A glutamate jutted from a helix beside a patch of leucines on the target, a LuxR C-terminal-related transcriptional regulator from Hymenobacteraceae. The binder was an antibody Fv. All structures and binding effects here were computed, and only experiments could confirm them.

Target sequence: MVSGVPLTHREREILLLVAEGLTNQQMADQLFTSRRTVETHRQNLLEKTGARNTPALIKYAMERGLLKP

Starting Fv: VH: QVQLVQSGGEVKKPGASVKVSCKASGYIFTLQKISWVRQAPGQGLEWMGWIRLNGRFTNYEQKFQGRVTMTTDTSTGTAYMELRSLTSDDTAVYYCARLIQVFRLVGDPDDLDVWGQGTTVTVSS VL: DIQLTQSPDSLAVSLGERATINCKSSQSLFHSILNKNRLAWYQQKPGQPPKLLIYWASTRASGVPDRFSGSGSGTDFTLTISSLQAEDVAVYYCQQFDVNSYTFGGGTKVDIK

Folding the sequences together gives this model.
Amino acid sequence: MVSGVPLTHREREILLLVAEGLTNQQMADQLFTSRRTVETHRQNLLEKTGARNTPALIKYAMERGLLKP
Amino acid sequence: QVQLVQSGGEVKKPGASVKVSCKASGYIFTLQKISWVRQAPGQGLEWMGWIRLNGRFTNYEQKFQGRVTMTTDTSTGTAYMELRSLTSDDTAVYYCARLIQVFRLVGDPDDLDVWGQGTTVTVSS
Amino acid sequence: DIQLTQSPDSLAVSLGERATINCKSSQSLFHSILNKNRLAWYQQKPGQPPKLLIYWASTRASGVPDRFSGSGSGTDFTLTISSLQAEDVAVYYCQQFDVNSYTFGGGTKVDIK
Repeated sequence: MVSGVPLTHREREILLLVAEGLTNQQMADQLFTSRRTVETHRQNLLEKTGARNTPALIKYAMERGLLKP
Repeated sequence: QVQLVQSGGEVKKPGASVKVSCKASGYIFTLQKISWVRQAPGQGLEWMGWIRLNGRFTNYEQKFQGRVTMTTDTSTGTAYMELRSLTSDDTAVYYCARLIQVFRLVGDPDDLDVWGQGTTVTVSS
Repeated sequence: DIQLTQSPDSLAVSLGERATINCKSSQSLFHSILNKNRLAWYQQKPGQPPKLLIYWASTRASGVPDRFSGSGSGTDFTLTISSLQAEDVAVYYCQQFDVNSYTFGGGTKVDIK
């Protein structure tokens, strides 16, 4: 079970693409959305997880079982 | 359990095109990447590129850029690889595969990799 | 672009003896966040797709016999078959895996001497 606030389907997609190192524009292209919408989702992920940056987000996700190698 | 089932073998003449299909069965996350890997007789494995199953993004190996087109039918979970301007050097077994990934999401299939059975394409004059 | 060089191209090993296969990468395969190396080893027998043996350089895939082990880091990697069996006659490939692309080594054919 994932602890903390549940992630939406779109937030799970963003989490994966962030972990893969995509830019906001690259994510927007792959998800049929705008760069601004991606930025909002990314900020929401950081807020929900308490992560300060992308490496911290990835580590948080791995510790909570949201993301695995 | 995810399975990849490919279309049957083909014989082509130089200059023609071939389009191989790869149907994914089982659970499919739409951002999953399907790679195409070929192997000429007696030769090694050669990665050609991948496409995400949502059909939105491809990454082609430089050697194939301009000759290969990868597409999907998202409603059936089927990936396609088309290779144009065939020569005898393109004679090979073509595999589709979900290759091992650096990161996986919770809920993704447990299989580390999945390979199709291979499609033999023979290019002869 | 990452190139993988396998050595030797082929080797013949007596039944029950050790087989050693090397793979050298043109760039480091180390992933600093995961603290792991992005290298896998495959076994391929005629008429079959490749079979994953080792991933993350040293982790054995499920169902793979203990005689197969992987080692190395950075740019230099080794697959070892500690006691070669008849069913281990195959071609072995190393592979780098990345979020963007994949590269296979040229392969090493292993035969019984």

Numbering ran sequentially along each chain. Binder residues carry VH or VL, and unprefixed residues belong to the target. Each variant was built on and compared with the parent, the best design up to that point.

Once VH F103D was in the sequence, predicted affinity was far lower. This CDR-H3 phenylalanine had nestled among A19, I58, M62 and L67, and with aspartate the complex could not be modelled reliably. Burying a charge among nonpolar side chains was probably too costly.

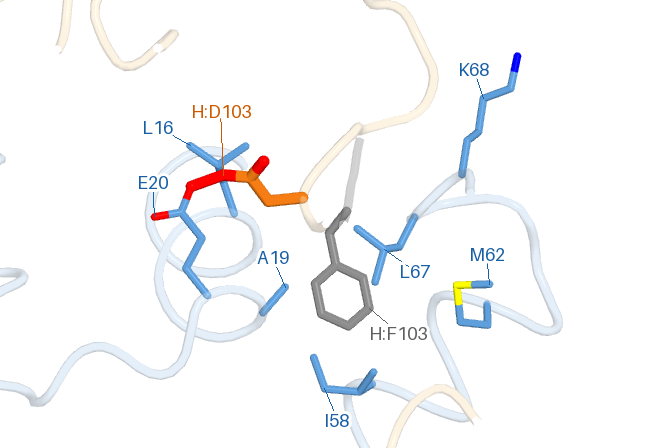
VH F103D, with the old side chain gray, the new one orange, and target residues including A19, I58, M62 and L67 blue. In every panel, a dashed line is a polar contact in that particular model; a bond that most other predictions lack is treated as absent in the text.

As for the VH F29I variant, it was predicted to bind about as well as the parent. The CDR-H1 ring had rested on L16, whereas isoleucine made no lasting contact, suggesting that this packing contributed little. The parent was retained.

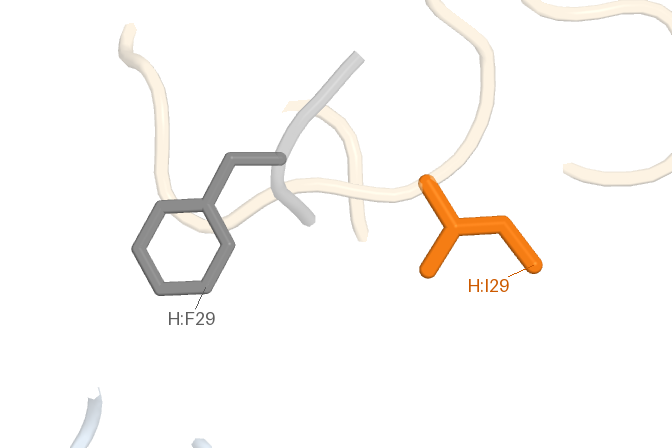
VH F29I, with the old binder laid onto the new pose and no target residue near enough to draw.

After VH L31K, the binder was expected to hold the target more loosely than the parent did. The CDR-H1 leucine had touched target residues E13, L17 and L31. Lysine kept only E13, adding a salt bridge to it. Neither that bridge nor new contacts elsewhere seemed to repay the lost hydrophobic packing.

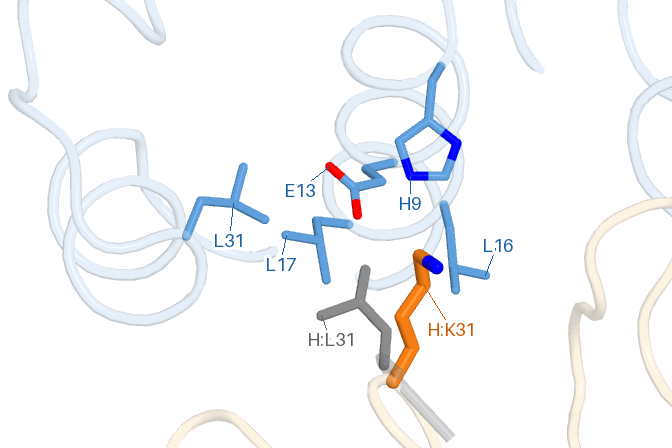
VH L31K with target H9, E13, L16, L17 and L31.

With VH F29Y/R52G in place, computed affinity was far lower. VH F29 had lain against L16, while VH R52 in CDR-H2 had formed a salt bridge to E20 and a hydrogen bond to Q30. No dependable binding geometry emerged. Losing the arginine was a plausible cause, though the pair could not establish that.

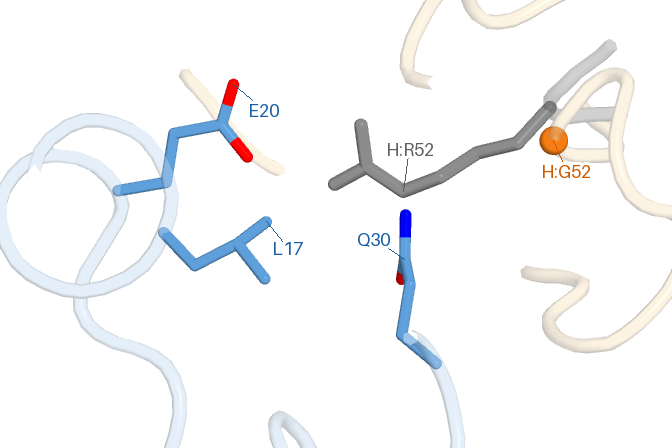
VH R52G with target L17, E20 and Q30.

The VH R52S variant was predicted to bind far worse. Its placement on the target was also uncertain, so replacing the arginine alone sufficed. Serine, short and neutral, presumably could neither reach E20 nor balance its charge.

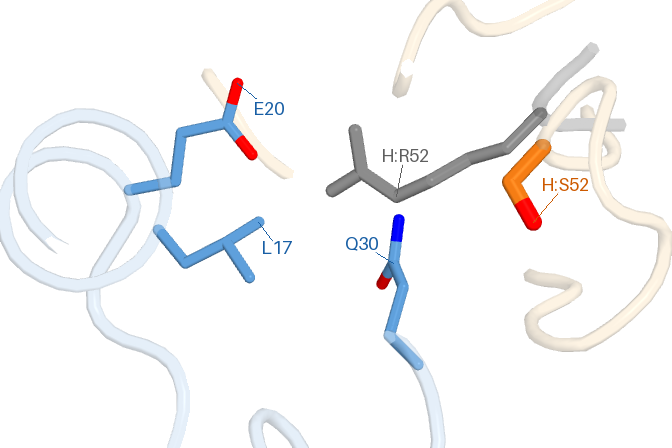
VH R52S with target L17, E20 and Q30.

After VH T30H, the modelled grip was about as tight as the parent's. The CDR-H1 threonine had had no steady partner, and histidine gained a hydrogen bond to E13. That bond may merely have replaced one to water, and the histidine was not kept.

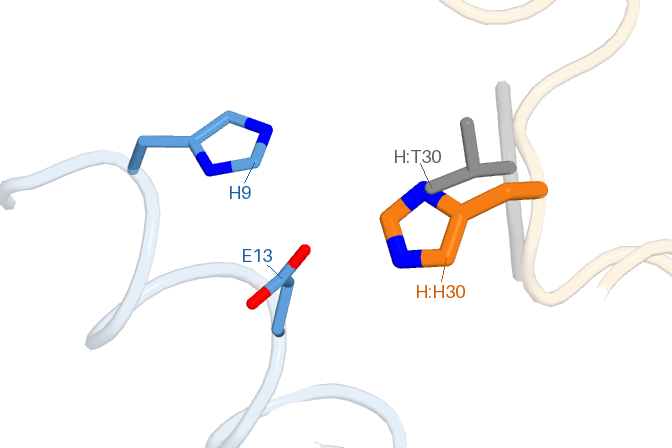
VH T30H with target H9 and E13.

Once VH F57Q was introduced, predicted affinity was higher. The CDR-H2 phenylalanine had leaned on Q30, whereas glutamine only grazed L22 and Q30. Around it, VH N54 gained a hydrogen bond to Q30 and VH R56 gained a backbone one, while VH R52 let go of that residue. Removing the ring may have let the loop settle better against this polar side chain. This variant became the parent.

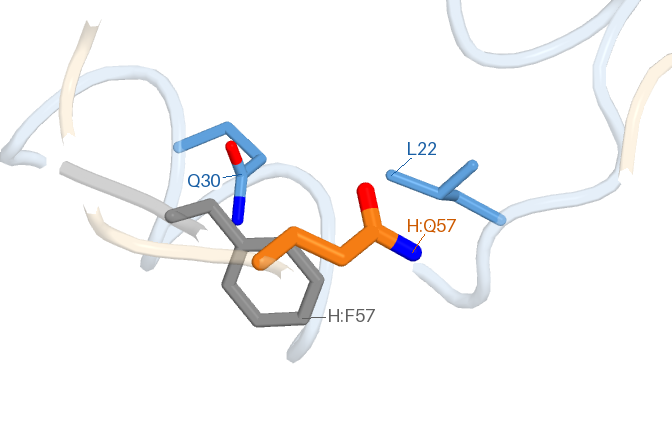
VH F57Q with target L22 and Q30.

For the VH F103T variant, the prediction was far weaker binding. Threonine still reached A19 but lost I58, M62 and L67, and neighbouring VH R104 lost its hydrogen bond to the P69 backbone. Even without a charge, a small side chain apparently left the hydrophobic pocket underfilled.

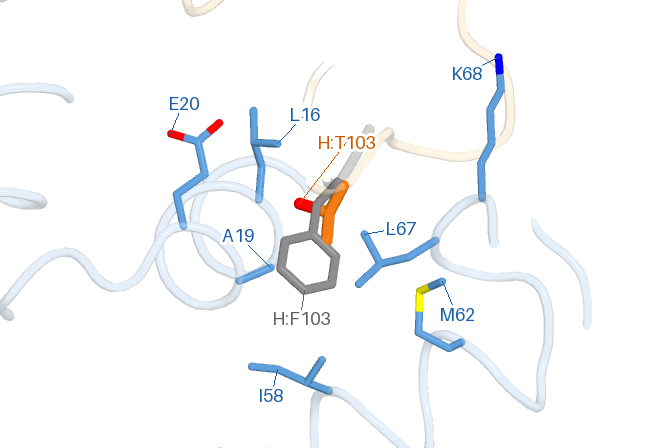
VH F103T with target A19, I58, M62 and L67.

After VH N54K/R104V, the binder was predicted to hold on more tightly than the parent. In CDR-H2, asparagine had hydrogen bonded to Q30; lysine made a backbone hydrogen bond there and a salt bridge to E13. In CDR-H3, valine preserved the main-chain bond with K68 and removed a positive charge from beside that lysine, while giving up the arginine's packing on K68 and bond to P69.

Meanwhile, VH L31 shifted from target L31 toward L16 and Q30, VH F29 left L16, and VH R52 touched Q30 again. Better charge matching was plausible at both replaced positions, but neither was tested alone. Both replacements were carried forward.

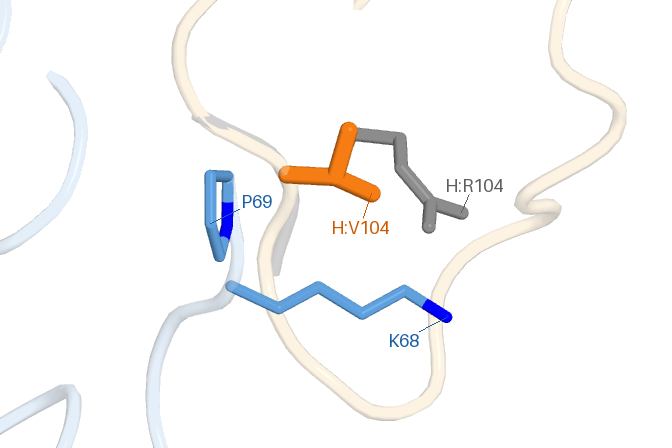
VH R104V with target K68 and P69.

With VH V104K/V106F in the sequence, computed affinity was lower. Lysine kept the main-chain bond but brought a positive side chain back against K68. VH V106 had lain along G65, L66, L67 and K68; phenylalanine held only L66 and lost the backbone hydrogen bond to R12. Repulsion, poor fit or both could have been responsible.

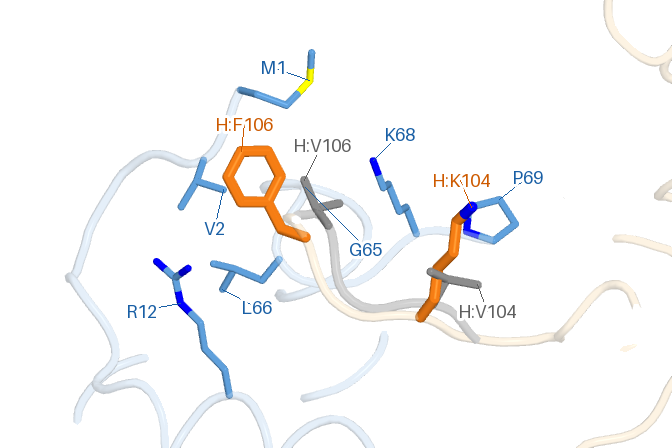
VH V104K/V106F with target R12, G65, L66, K68 and P69.

The VH F103Q variant was expected to bind far worse. Of the ring's partners, glutamine retained only L67, and VH V106 lost its hold on R12, L67 and K68. A flexible amide seemed a poor substitute for a ring that also steadied the surrounding loop.

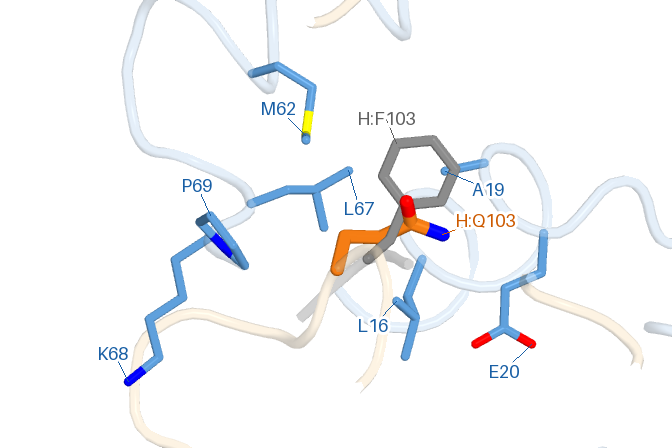
VH F103Q with target A19, M62, L67 and K68.

After VH F103Q/G107E, the predicted hold was far looser than the parent's. The ring had filled the pocket and the CDR-H3 glycine had just brushed R12, but the new contacts could not be assigned with confidence. Although glutamate could in principle pair with R12, it did not rescue the loss of the ring.

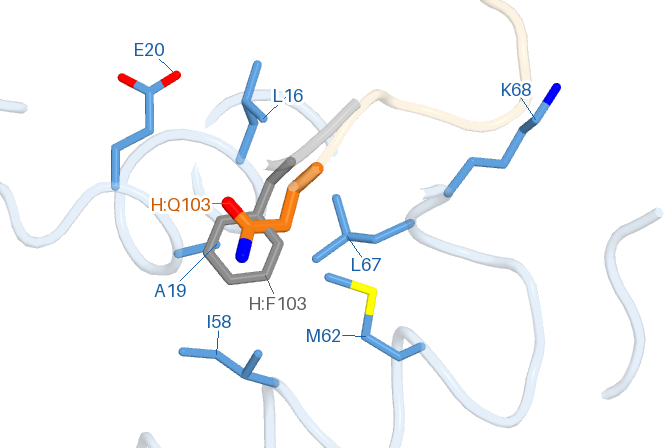
VH F103Q with target A19, I58, M62 and L67.

Once VH F103R was present, predicted affinity was far lower, and no trustworthy arrangement of the complex emerged. Arginine offered bulk, but its charged tip probably suited A19, I58, M62 and L67 poorly. Size alone did not appear to satisfy this pocket.

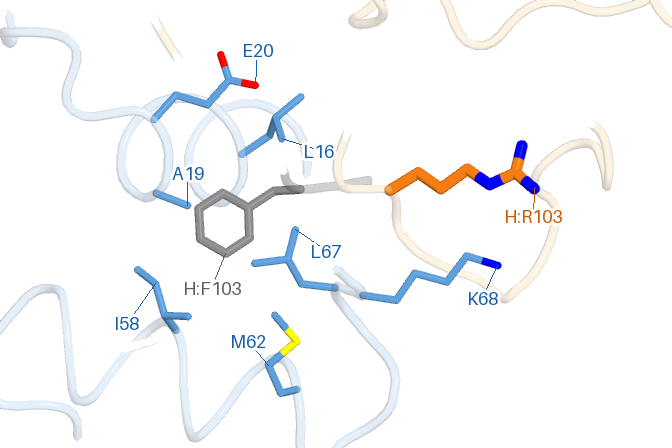
VH F103R laid onto the earlier design's pose, with target A19, I58, M62 and L67.

As for VH V104Q/L105Q, modelled binding was far worse. VH Q104 kept the main-chain bond to K68, packed against it and bonded to the P69 backbone. VH L105, however, had covered R12, L15, L16 and L67, and glutamine there reached only L16. The bridge from VH K54 to E13 and the bond from VH V106 to L66 also disappeared. The contacts pointed toward the lost leucine, though no variant isolated it.

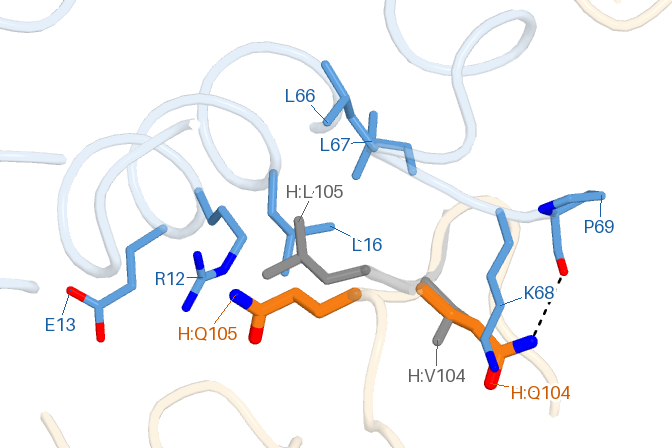
VH V104Q/L105Q with target R12, L16, L67, K68 and P69.

After VH R52G/G107K, the binder was expected to hold on far more loosely, and its position on the target was unresolved. Glycine removed the arginine that had paired with E20, while lysine put a positive charge where VH G107 had skimmed R12. The result matched the earlier arginine losses, leaving the lysine's share unknown.

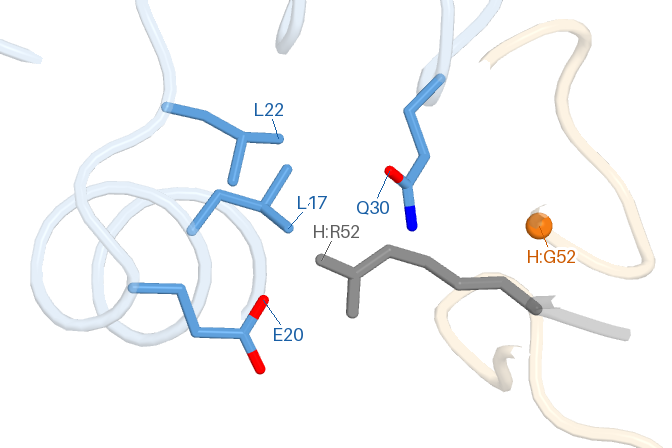
VH R52G with target L17, E20, L22 and Q30.

With VH V102Y in place, computed affinity was far lower. This CDR-H3 valine had made only glancing contact with K68 and P69. Tyrosine just grazed P69, and VH F103 lost M62. The larger residue may have disturbed the loop, but these modest contact changes did not explain so large a drop.

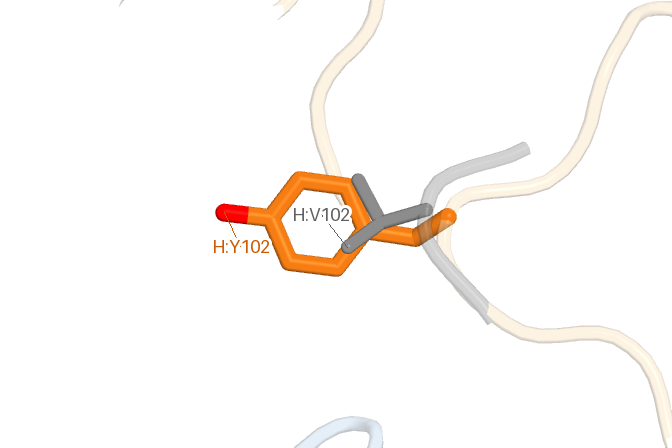
VH V102Y, with no target residue near enough to draw.

The VH V106Q variant was predicted to bind worse. Glutamine preserved the backbone bonds to R12 and L66 and the packing against G65 and L66, but lost L67 and K68. Salt bridges from VH K54 to E13 and VH D110 to K68 also went, as did the contact of VL I33 with K59. Compact valine seemed to fit this target loop better.

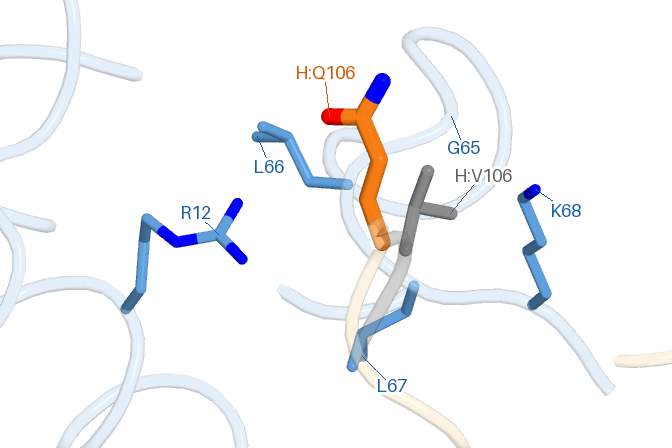
VH V106Q with target R12, G65, L66, L67 and K68.

The best design overall carried VH F57Q/N54K/R104V. It was predicted to bind far better than the starting Fv, with a confidently modelled interface.

Final Fv: VH: QVQLVQSGGEVKKPGASVKVSCKASGYIFTLQKISWVRQAPGQGLEWMGWIRLKGRQTNYEQKFQGRVTMTTDTSTGTAYMELRSLTSDDTAVYYCARLIQVFVLVGDPDDLDVWGQGTTVTVSS VL: DIQLTQSPDSLAVSLGERATINCKSSQSLFHSILNKNRLAWYQQKPGQPPKLLIYWASTRASGVPDRFSGSGSGTDFTLTISSLQAEDVAVYYCQQFDVNSYTFGGGTKVDIK

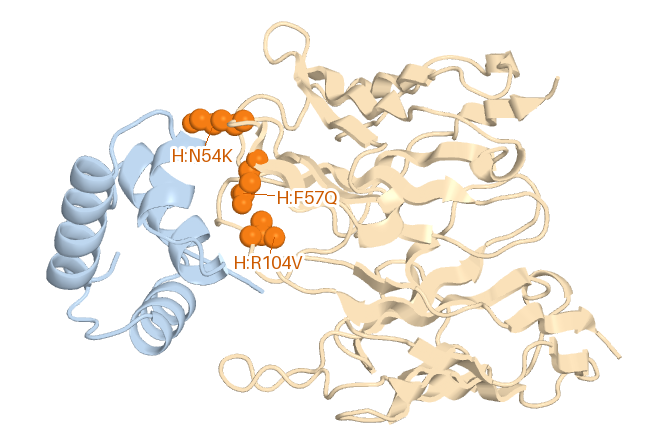
The final complex, with the target pale blue, the binder pale orange and the side chains of VH F57Q/N54K/R104V as orange spheres.

Taken together, the predictions favored a hydrophobic CDR-H3: an aromatic ring at VH 103 against A19, I58, M62 and L67, a compact valine at VH 106 along the target's C-terminal loop, and probably a leucine at VH 105. VH L31 added nonpolar packing near L17, while VL I33, VL L34 and VL W56, never varied, covered the surface around I58, M62 and P69.

Around that core, they favored complementary polar groups: arginine at VH 52 sharing E20 with VH K33, glutamine at VH 57 near Q30 and, as a pair, lysine at VH 54 facing E13 with a neutral valine at VH 104 beside K68. They disfavored polar or charged residues in the hydrophobic core, a short side chain at VH 52, lysine at VH 31 and a bulky ring at VH 102.